An arginine on one strand of phosphoenolpyruvate synthase, a bacterial enzyme, sits in the middle of this binding site, with loops from both chains of an antibody Fv gathered around it.

Target sequence: MSKTLIGRAAGQGTAKGTAKIILSEKEFSKFQAGDILVTKQTSPAWTPLFAVAKAVVTELGGILSHAAIVAREYGIPAVVGVKNATKEIEDGSRLEVSGNEGKVEII

Starting Fv: VH: QVQLQESGPGLVKPSETLSLTCTVSGSSISSYGWHWVRQPPGKGLEGLGVILKSGKTKYNSALMSRVTISKDNSKSQVSLKMSSLTAADTAVYYCARDDEDKGLDVWGQGTTVTVSS VL: DIQMTQSPSSLSASLGDRVTISCSASQGVRYYLNWYQQKPDGTVKLLIYYTSTLHSGVPSRFSGSGSGTDYTLTISSLQPEDIATYYCQQDLRLPLTFGGGTKLEIK

Predicted complex (target, then binder):
Amino acid sequence: MSKTLIGRAAGQGTAKGTAKIILSEKEFSKFQAGDILVTKQTSPAWTPLFAVAKAVVTELGGILSHAAIVAREYGIPAVVGVKNATKEIEDGSRLEVSGNEGKVEII
Amino acid sequence: QVQLQESGPGLVKPSETLSLTCTVSGSSISSYGWHWVRQPPGKGLEGLGVILKSGKTKYNSALMSRVTISKDNSKSQVSLKMSSLTAADTAVYYCARDDEDKGLDVWGQGTTVTVSS
Amino acid sequence: DIQMTQSPSSLSASLGDRVTISCSASQGVRYYLNWYQQKPDGTVKLLIYYTSTLHSGVPSRFSGSGSGTDYTLTISSLQPEDIATYYCQQDLRLPLTFGGGTKLEIK
């Protein structure tokens, strides 16, 4: 059953991919190149994941958050401020991230 | 070069379970999704379902009670099982690679399965 | 599951003709619409993805267009090697689903 989550547009573009829920730096090793990063928030230690992520979704933050700024720098789609994203999105599910519209759909 | 090769029995009896294997070379199984698609004689393509790179599966709603897709990353194999076969299941069966952005970008040659007593 | 309808189911055209094949979805697919070519020997190849993007190696005489529920494949000048059956396929929601196909013959 499809579900649409709304946040703030933070990085332009659209991507389809596999959600990977990462809740701490201890889980970085489970993130694979081309995955969609889904987390609560990011900080500078998280920047290496952006280099290989297809898109980024965060629960917290606005257009000036670390995630938003780094996603724009890497040119990847991002939606931030998605309430309860890590609980509403099941790890391993297929997502569409619509960065221009601030929208994430579980497909 | 990515190659997909379907294999399995060509003739099976009604009520039995079909088992097909798709052997993948030149591509990592764990980085992609994998679909099974069939085509009855003279008819169109019908998607049976997918196993995503995460291992999650999604099946055609009309067939989901009879279809199971699995994979074995160490053997580079994707498998289809379909139970309770009838003559309506006679078809060419294809496996195909799911590049999440480009749909089904690589297809196998197909293997013919005939369900007959 | 999203139902896909193709028309016509078969068609004959002369070399050099402009050929148009229509595809309709039971709900909007937001440009996630692909086209495949199946040669008479059963070989299936991806032609177009995301409505209008040509897959690598596909001749420029093929083009795709559409939006919402209605999509079109066009061959601008029919060539002998275009004898095939063409399928549309929605790529928005799992499971992926196909149109009924359009068998193209050269008269």
């Amino acid at each position: 059953m499809s579900k649409t989550l709304i946040g703030r547009a933070a990085g332009q573009g659209t991507a389809k991919g596999t959600a990977k829920i990462i809740l701490s730096e201890k889980e970085f090793s489970k993130f694979q190149a081309g995955d969609i990063l889904v987390t609560k928030q990011t900080s500078p230690a998280w920047t290496p994941l952006f280099a290989v992520a297809k898109a980024v979704v965060t629960e917290l933050g606005g257009i000036l958050s670390h995630a938003a700024i780094v996603a724009r720098e890497y040119g990847i789609p991002a939606v931030v401020g998605v309430k309860n994203a890590t609980k509403e999105i099941e790890d391993g599910s297929r997502l569409e991230v619509s960065g221009n519209e601030g929208k994430v759909e579980i497909i | 070069q990515v190659q997909l090769q379907e294999s399995g029995p060509g003739l099976v009896k009604p009520s039995e379970t079909l088992s097909l294997t798709c052997t993948v070379s030149g591509s990592s199984i764990s980085s992609y999704g994998w679909h099974w698609v069939r085509q009855p004689p003279g008819k169109g393509l019908e998607g049976l379902g997918v196993i995503l790179k995460s291992g999650k599966t999604k099946y055609n709603s009309a067939l989901m009670s009879r279809v199971t897709i699995s994979k074995d990353n160490s053997k580079s194999q994707v498998s289809l099982k379909m139970s309770s076969l009838t003559a309506a299941d006679t078809a060419v069966y294809y496996c195909a690679r799911d590049d999440e952005d480009k749909g089904l970008d690589v297809w196998g040659q197909g293997t013919t399965v005939t369900v007959s007593s | 599951d999203i139902q896909m309808t193709q028309s016509p189911s078969s068609l004959s055209a002369s070399l050099g003709d402009r050929v148009t094949i229509s595809c309709s979805a039971s709900q909007g697919v937001r440009y996630y619409l692909n086209w495949y070519q199946q040669k008479p020997d059963g070989t299936v190849k991806l032609l177009i993805y995301y409505t209008s993007t040509l897959h690598s190696g596909v001749p420029s005489r093929f083009s795709g267009s559409g939006s919402g529920t209605d999509y079109t494949l066009t061959i601008s000048s029919l060539q002998p090697e275009d004898i095939a059956t063409y399928y549309c396929q929605q790529d928005l929601r799992l499971p992926l689903t196909f149109g009924g196909g359009t068998k193209l013959e050269i008269k």

Every structure and binding effect described here is computed, not measured. HC and LC mark the antibody's heavy and light chains, each numbered sequentially rather than by an antibody scheme.

That arginine is target R94. At the start, HC L52 and LC L94 rest against it and HC D98 forms a salt bridge with it. HC E100 hydrogen-bonds to target K16 and T18 and, like HC D101, pairs with target K54. Basic antibody residues meet the target's acids: HC K53 with D35, HC K56 with E90, and LC R30 with E96 and E105.

Each mutant is compared with the reference, the best design so far, beginning with this Fv.

## HC 52 and HC 98

What happens with HC L52→Q in CDR-H2 and HC D98→E in CDR-H3?

Result: Predicted binding is much stronger, and this mutant becomes the reference. Both positions now only graze target R94, and HC E100 stops packing on it. The arginine instead hydrogen-bonds to the backbone of LC D91 and L92. Backbone carbonyls are good partners for arginine, so this exchange may explain the gain, though neither mutation can be credited alone.

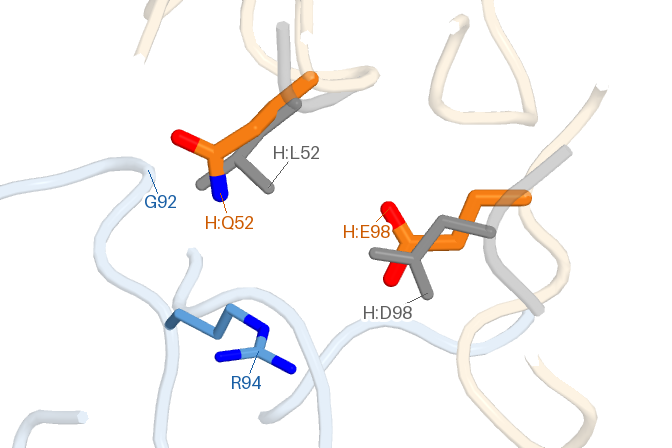
HC L52→Q and D98→E near target G92 and R94, with old side chains gray, new ones orange and target residues blue. Dashes in these pictures mark polar contacts in a single prediction; the text counts only contacts that most of the models share.

## HC 101 and LC 93

How does HC D101→Y fare alongside LC R93→K in CDR-L3?

Result: Predicted binding is much weaker, with no reliable pose. Tyrosine cannot reproduce the aspartate's salt bridge to target K54, and lysine, though still positive, may not reach target E105 as arginine does.

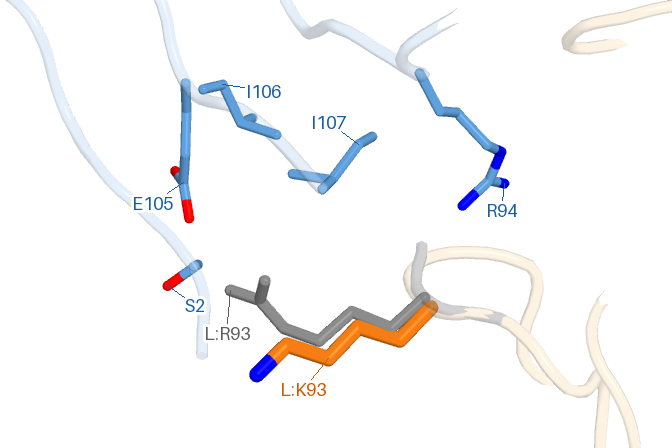
LC R93→K overlaid on the reference pose, near target S2, R94 and E105.

## HC 30 and LC 32

What about HC S30→R in CDR-H1 with LC Y32→H in CDR-L1?

Result: The pair gives much weaker predicted binding, and the antibody's placement is uncertain. In the reference, the serine only brushes target Q32, whereas the tyrosine packs on target K16 and E96 and hydrogen-bonds to E96. A smaller histidine may struggle to do both jobs.

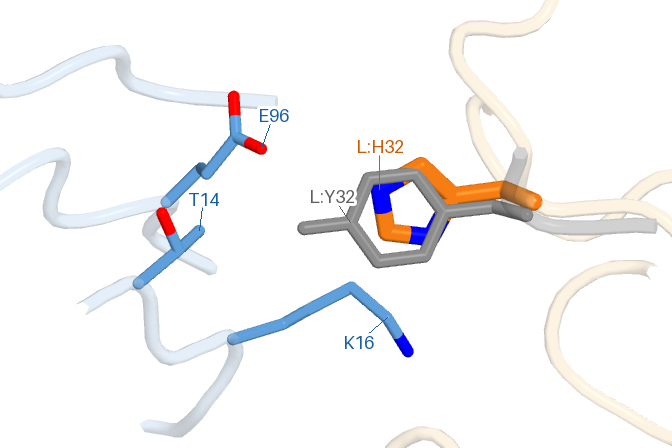
LC Y32→H on the reference pose, beside target T14, K16 and E96.

## HC 53 and LC 91

What do HC K53→R in CDR-H2 and LC D91→Y in CDR-L3 do?

Result: Predicted binding is far weaker. Arginine keeps the salt bridge to target D35 and reaches the backbone of G34, but loses the packing on T18. Tyrosine replaces the salt bridge to target K16 with packing and a backbone hydrogen bond. Target R94 returns to HC Q52 and E98 and loses its bonds to the LC backbone, which may be the larger cost.

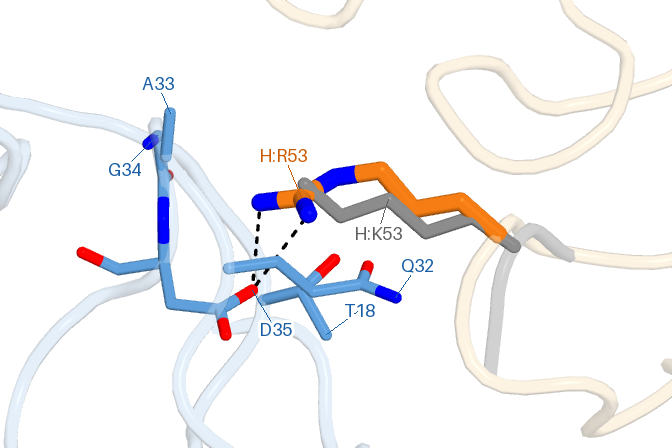
HC K53→R beside target T18, G34 and D35.

## HC 101 and LC 94

How does the Fv respond to HC D101→E and LC L94→Y in CDR-L3?

Result: Predicted binding is weaker. Tyrosine packs on target R94 as leucine did, and HC E98 gains a salt bridge there. However, HC E101 and its neighbor E100 both lack the earlier pairing with target K54, suggesting that side-chain length matters as well as charge.

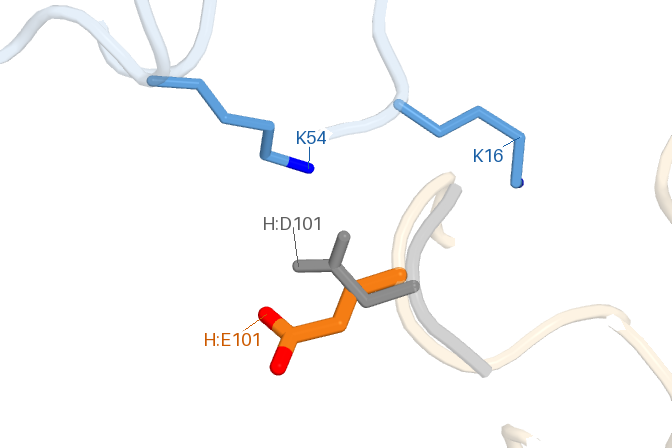
HC D101→E near target K16 and K54.

## HC 30 and HC 101

What follows from HC S30→D and HC D101→G?

Result: Predicted binding becomes much weaker. HC 30 still only skims target Q32, but glycine removes an acid from target K54, and CDR-H3 rearranges its contacts. HC D99 takes over that lysine and HC E98 pairs with target R94, while HC E100 loses its K54 salt bridge and its backbone bond to target K16. The new charge pairs apparently do not compensate.

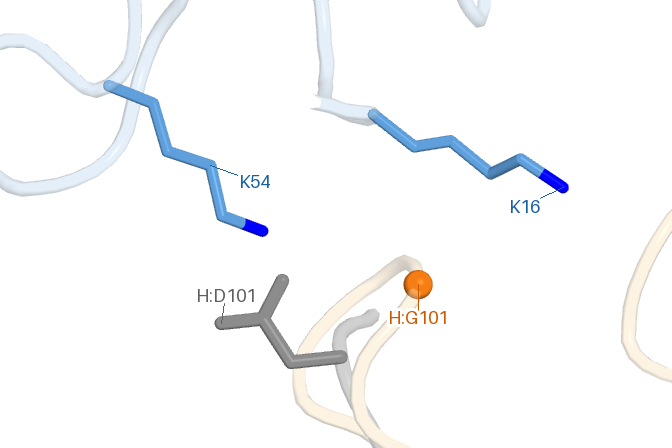
HC D101→G with target K16 and K54.

## HC 54 and LC 94

What if HC S54→E in CDR-H2 joins LC L94→I?

Result: Predicted binding is much weaker, and no dependable pose emerges. The small serine sits against target G92, where glutamate may be too bulky or too near target D35. Isoleucine's earlier branching could also disturb the packing on target R94.

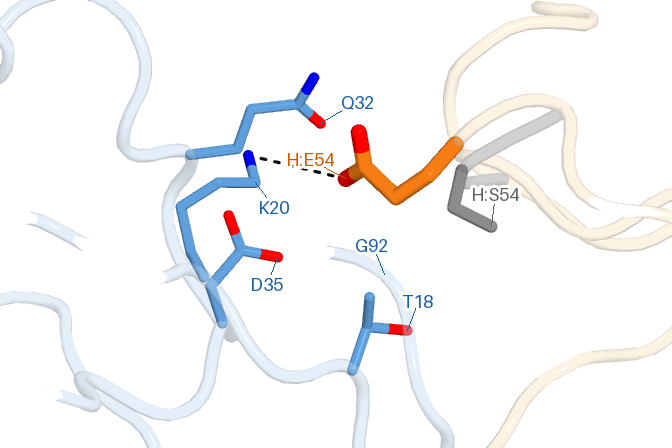
HC S54→E near target T18, D35 and G92.

## LC 30 and LC 91

Where do LC R30→K in CDR-L1 and LC D91→I lead?

Result: Predicted binding is about the same, and the reference stays. The antibody adopts a different pose, however. LC 30 leaves target E96 and E105 for Q12, while LC 91 leaves target K16 and R94 to pack on I63 and bond through its backbone to R72. The tie therefore does not show that the original site tolerates these mutations.

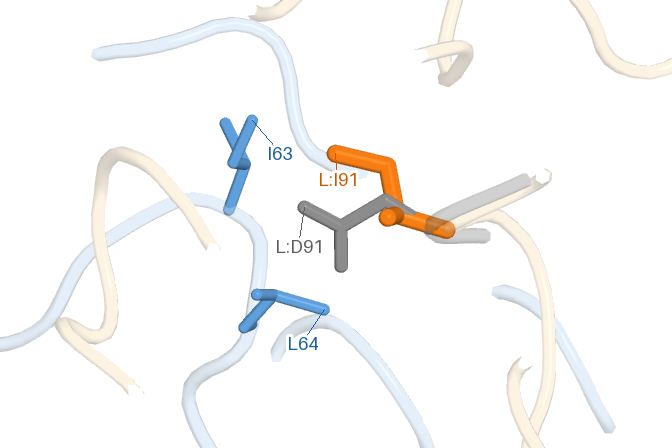
LC D91→I near target I63 and L64, with the old binder overlaid on the new pose.

## HC 56 and LC 91

How does HC K56→N in CDR-H2 combine with LC D91→Y?

Result: Much weaker binding is predicted, without a trustworthy pose. Both mutations remove a charge that forms a salt bridge in the reference, to target E90 and K16 respectively. Either loss could contribute.

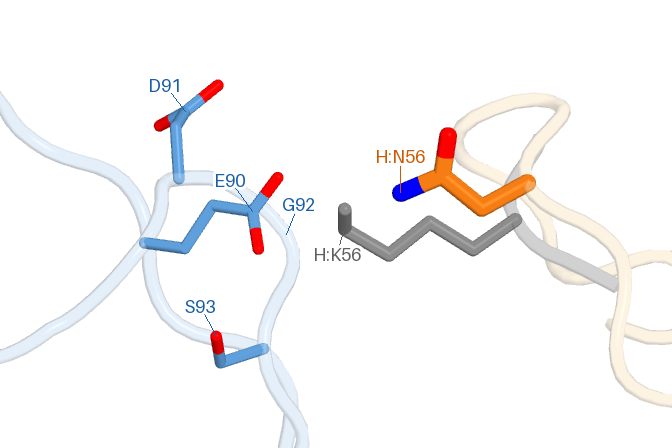
HC K56→N on the reference pose, near target E90, G92 and S93.

## LC 93 and LC 96

What comes of LC R93→Y and LC L96→F, both in CDR-L3?

Result: Predicted binding is stronger, and this mutant is the new reference. Tyrosine trades the salt bridge to target E105 for a hydrogen bond and packs on both E105 and I107. A ring with a polar tip plausibly suits an acid beside a hydrophobic residue. Phenylalanine, like leucine, hardly meets target R94, but could help indirectly. Elsewhere, HC Q52 now packs on R94, and HC K56 stops packing on target E90 while keeping its salt bridge.

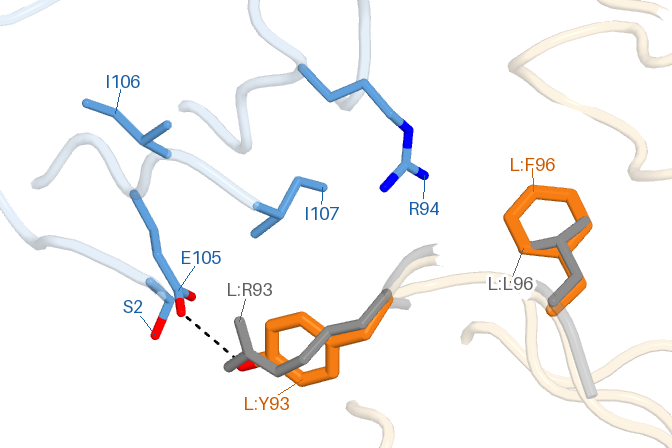
LC R93→Y and L96→F near target R94, E105 and I107.

## LC 91 and LC 92

What is the effect of the adjacent mutations LC D91→Q and LC L92→E?

Result: Predicted binding is far weaker, with the pose unresolved. In the reference, both backbones bond to target R94, and the leucine packs on target I107. New side chains may reshape the loop, and glutamate brings negative charge close to target E96 and E105.

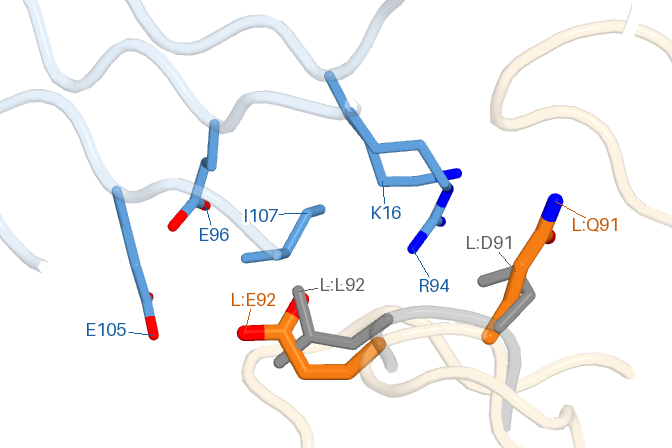
LC D91→Q and L92→E on the reference pose, near target K16, R94, E96, E105 and I107.

## HC 53 and LC 93

What happens when HC K53→R accompanies LC Y93→S?

Result: The mutant's predicted binding is much weaker. Arginine retains target D35 and bonds to the backbone of A33, but again gives up T18. Serine loses the contacts with target E105 and I107, probably because it is too short. HC E100 also loses its backbone bond to target K16.

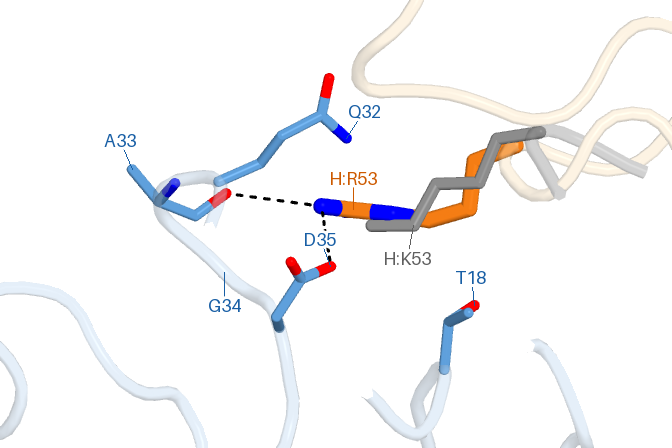
HC K53→R near target T18, A33 and D35.

## HC 53 and LC 91 again

And HC K53→R with LC D91→L?

Result: Predicted binding is much weaker. The antibody shifts to another pose, leaving the arginine without a consistent partner and the leucine on target L64, away from K16 and R94. As with isoleucine earlier, an aliphatic residue at LC 91 may favor this hydrophobic patch.

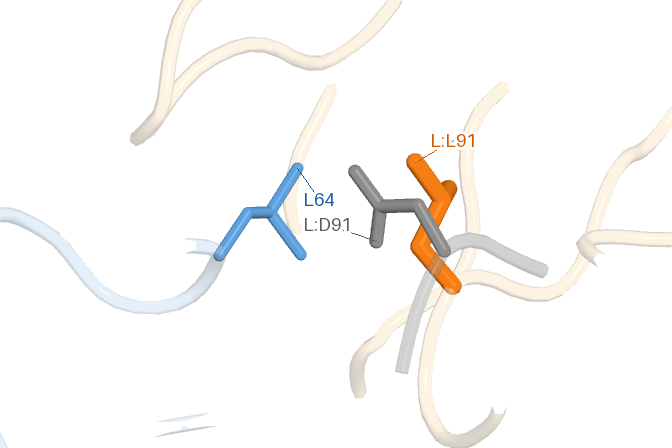
LC D91→L against target L64, with the old binder overlaid on the new pose.

## HC 53 and LC 92

How do HC K53→Q and LC L92→F perform?

Result: Predicted binding is far weaker, and the complex cannot be placed reliably. Glutamine lacks the charge to pair with target D35. Phenylalanine stays hydrophobic, but may crowd target I107 or displace the backbone that holds target R94.

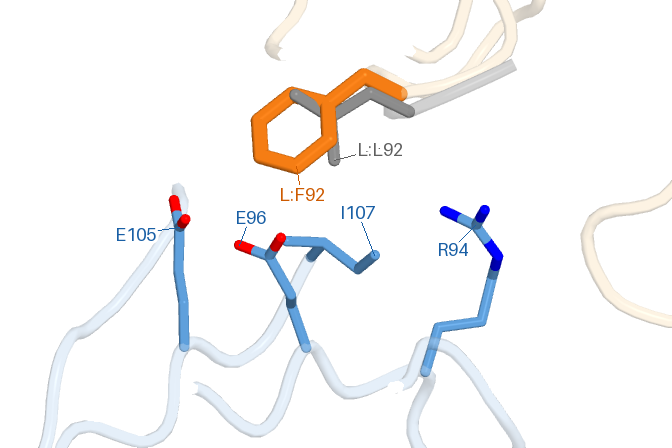
LC L92→F on the reference pose, near target R94, E105 and I107.

## LC 30 and LC 32

What about changing CDR-L1 with LC R30→K and LC Y32→V?

Result: The prediction is for much weaker binding, with no settled pose. Arginine spans target E96 and E105, which lysine's single amino group may not manage. Valine has neither the ring that lies on target K16 nor the hydroxyl that bonds to E96.

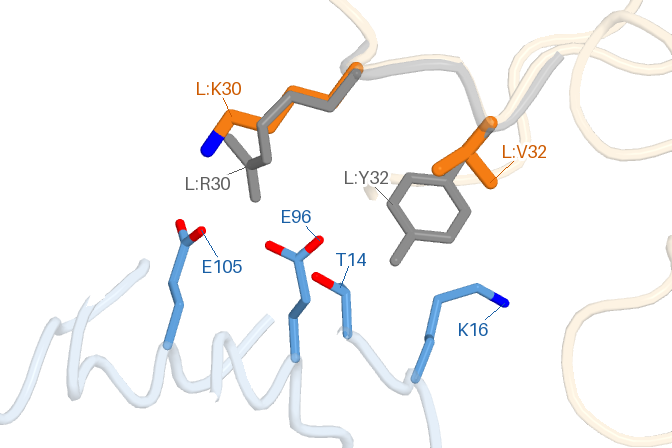
LC R30→K and Y32→V on the reference pose, near target K16, E96 and E105.

## HC 56 and HC 101

What do HC K56→P and HC D101→T bring?

Result: Predicted binding is weaker. Proline loses the lysine's hold on target E90 and G92. Threonine hydrogen-bonds to target K54, but the salt bridges from both HC 101 and HC E100 disappear. A neutral bond seems an incomplete substitute.

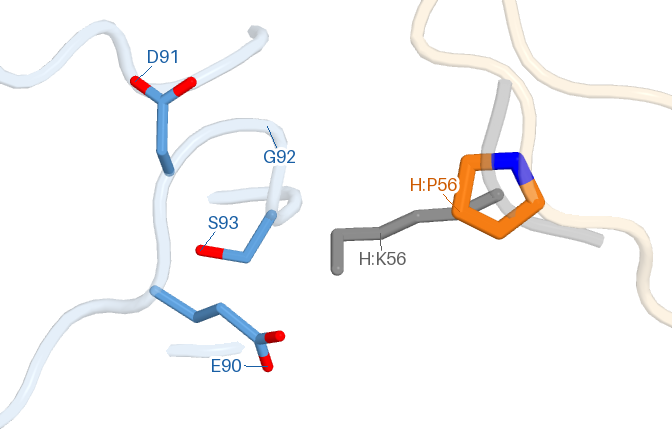
HC K56→P near target E90, G92 and S93.

## HC 31 and LC 91

How does HC S31→L in CDR-H1 pair with LC D91→N?

Result: Predicted binding is much weaker, and the pose is uncertain. In the reference, the serine scarcely reaches target Q32 and the aspartate bonds through its backbone, so the contacts do not readily explain this. Losing negative charge near target K16 is one possibility.

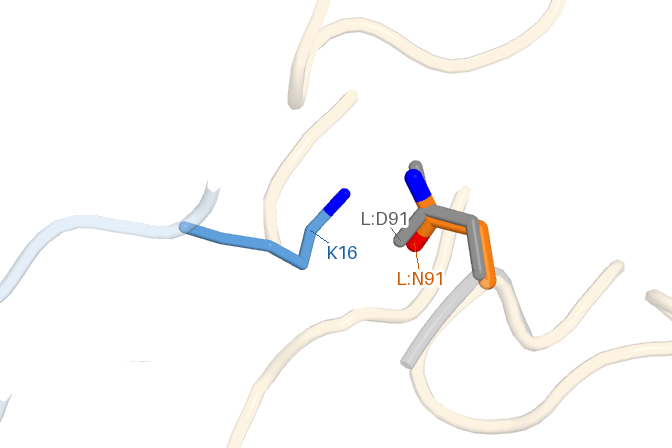
LC D91→N on the reference pose, beside target K16.

## LC 32 and LC 93

What happens with LC Y32→D and LC Y93→I?

Result: Far weaker binding is predicted, with no credible pose. Aspartate removes the ring from target K16 and may repel target E96. Isoleucine might still pack on target I107, but has no hydroxyl for E105.

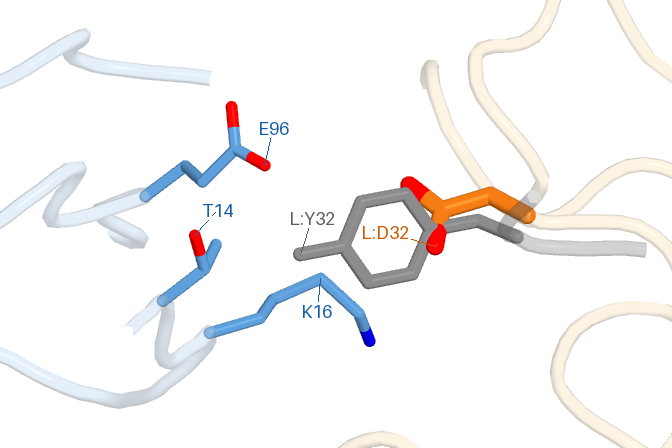
LC Y32→D on the reference pose, near target T14, K16 and E96.

## What this target wants

The best design carries HC L52→Q, HC D98→E, LC R93→Y and LC L96→F. Its predicted binding is much stronger than the starting Fv's, and its interface is modelled with confidence.

Final Fv: VH: QVQLQESGPGLVKPSETLSLTCTVSGSSISSYGWHWVRQPPGKGLEGLGVIQKSGKTKYNSALMSRVTISKDNSKSQVSLKMSSLTAADTAVYYCAREDEDKGLDVWGQGTTVTVSS VL: DIQMTQSPSSLSASLGDRVTISCSASQGVRYYLNWYQQKPDGTVKLLIYYTSTLHSGVPSRFSGSGSGTDYTLTISSLQPEDIATYYCQQDLYLPFTFGGGTKLEIK

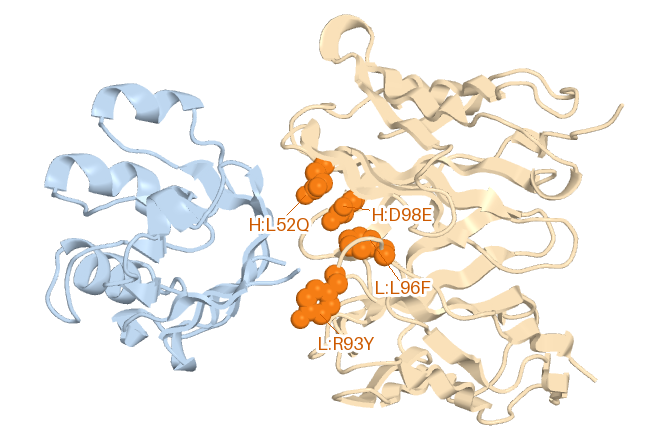
The final complex, with the target pale blue, the binder pale orange and side chains that differ from the start shown as orange spheres.

Mutations always came in pairs, so preferences at single positions are inferences. The predictions favor holding target R94 with the backbone of LC D91 and L92, flanked by HC Q52 and LC L94, in a design that also carries HC E98 and LC F96. They favor tyrosines at LC 32 and LC 93, where a ring can pack and a hydroxyl can bond to target E96 or E105.

Around this center, they favor matched charges of the right shape: HC E100 and D101 for target K54, lysines at HC 53 and HC 56 for target D35 and E90, and arginine at LC 30 for target E96 and E105. HC E100 also anchors target K16 and T18, while a small HC S54 fits against target G92.

The predictions argue against replacing either tyrosine with a smaller residue, adding acids near the target's own, or assuming that a swap of like charge is harmless. They also favor keeping aspartate at LC 91, since every mutant replacing it has much weaker predicted binding or moves to another site.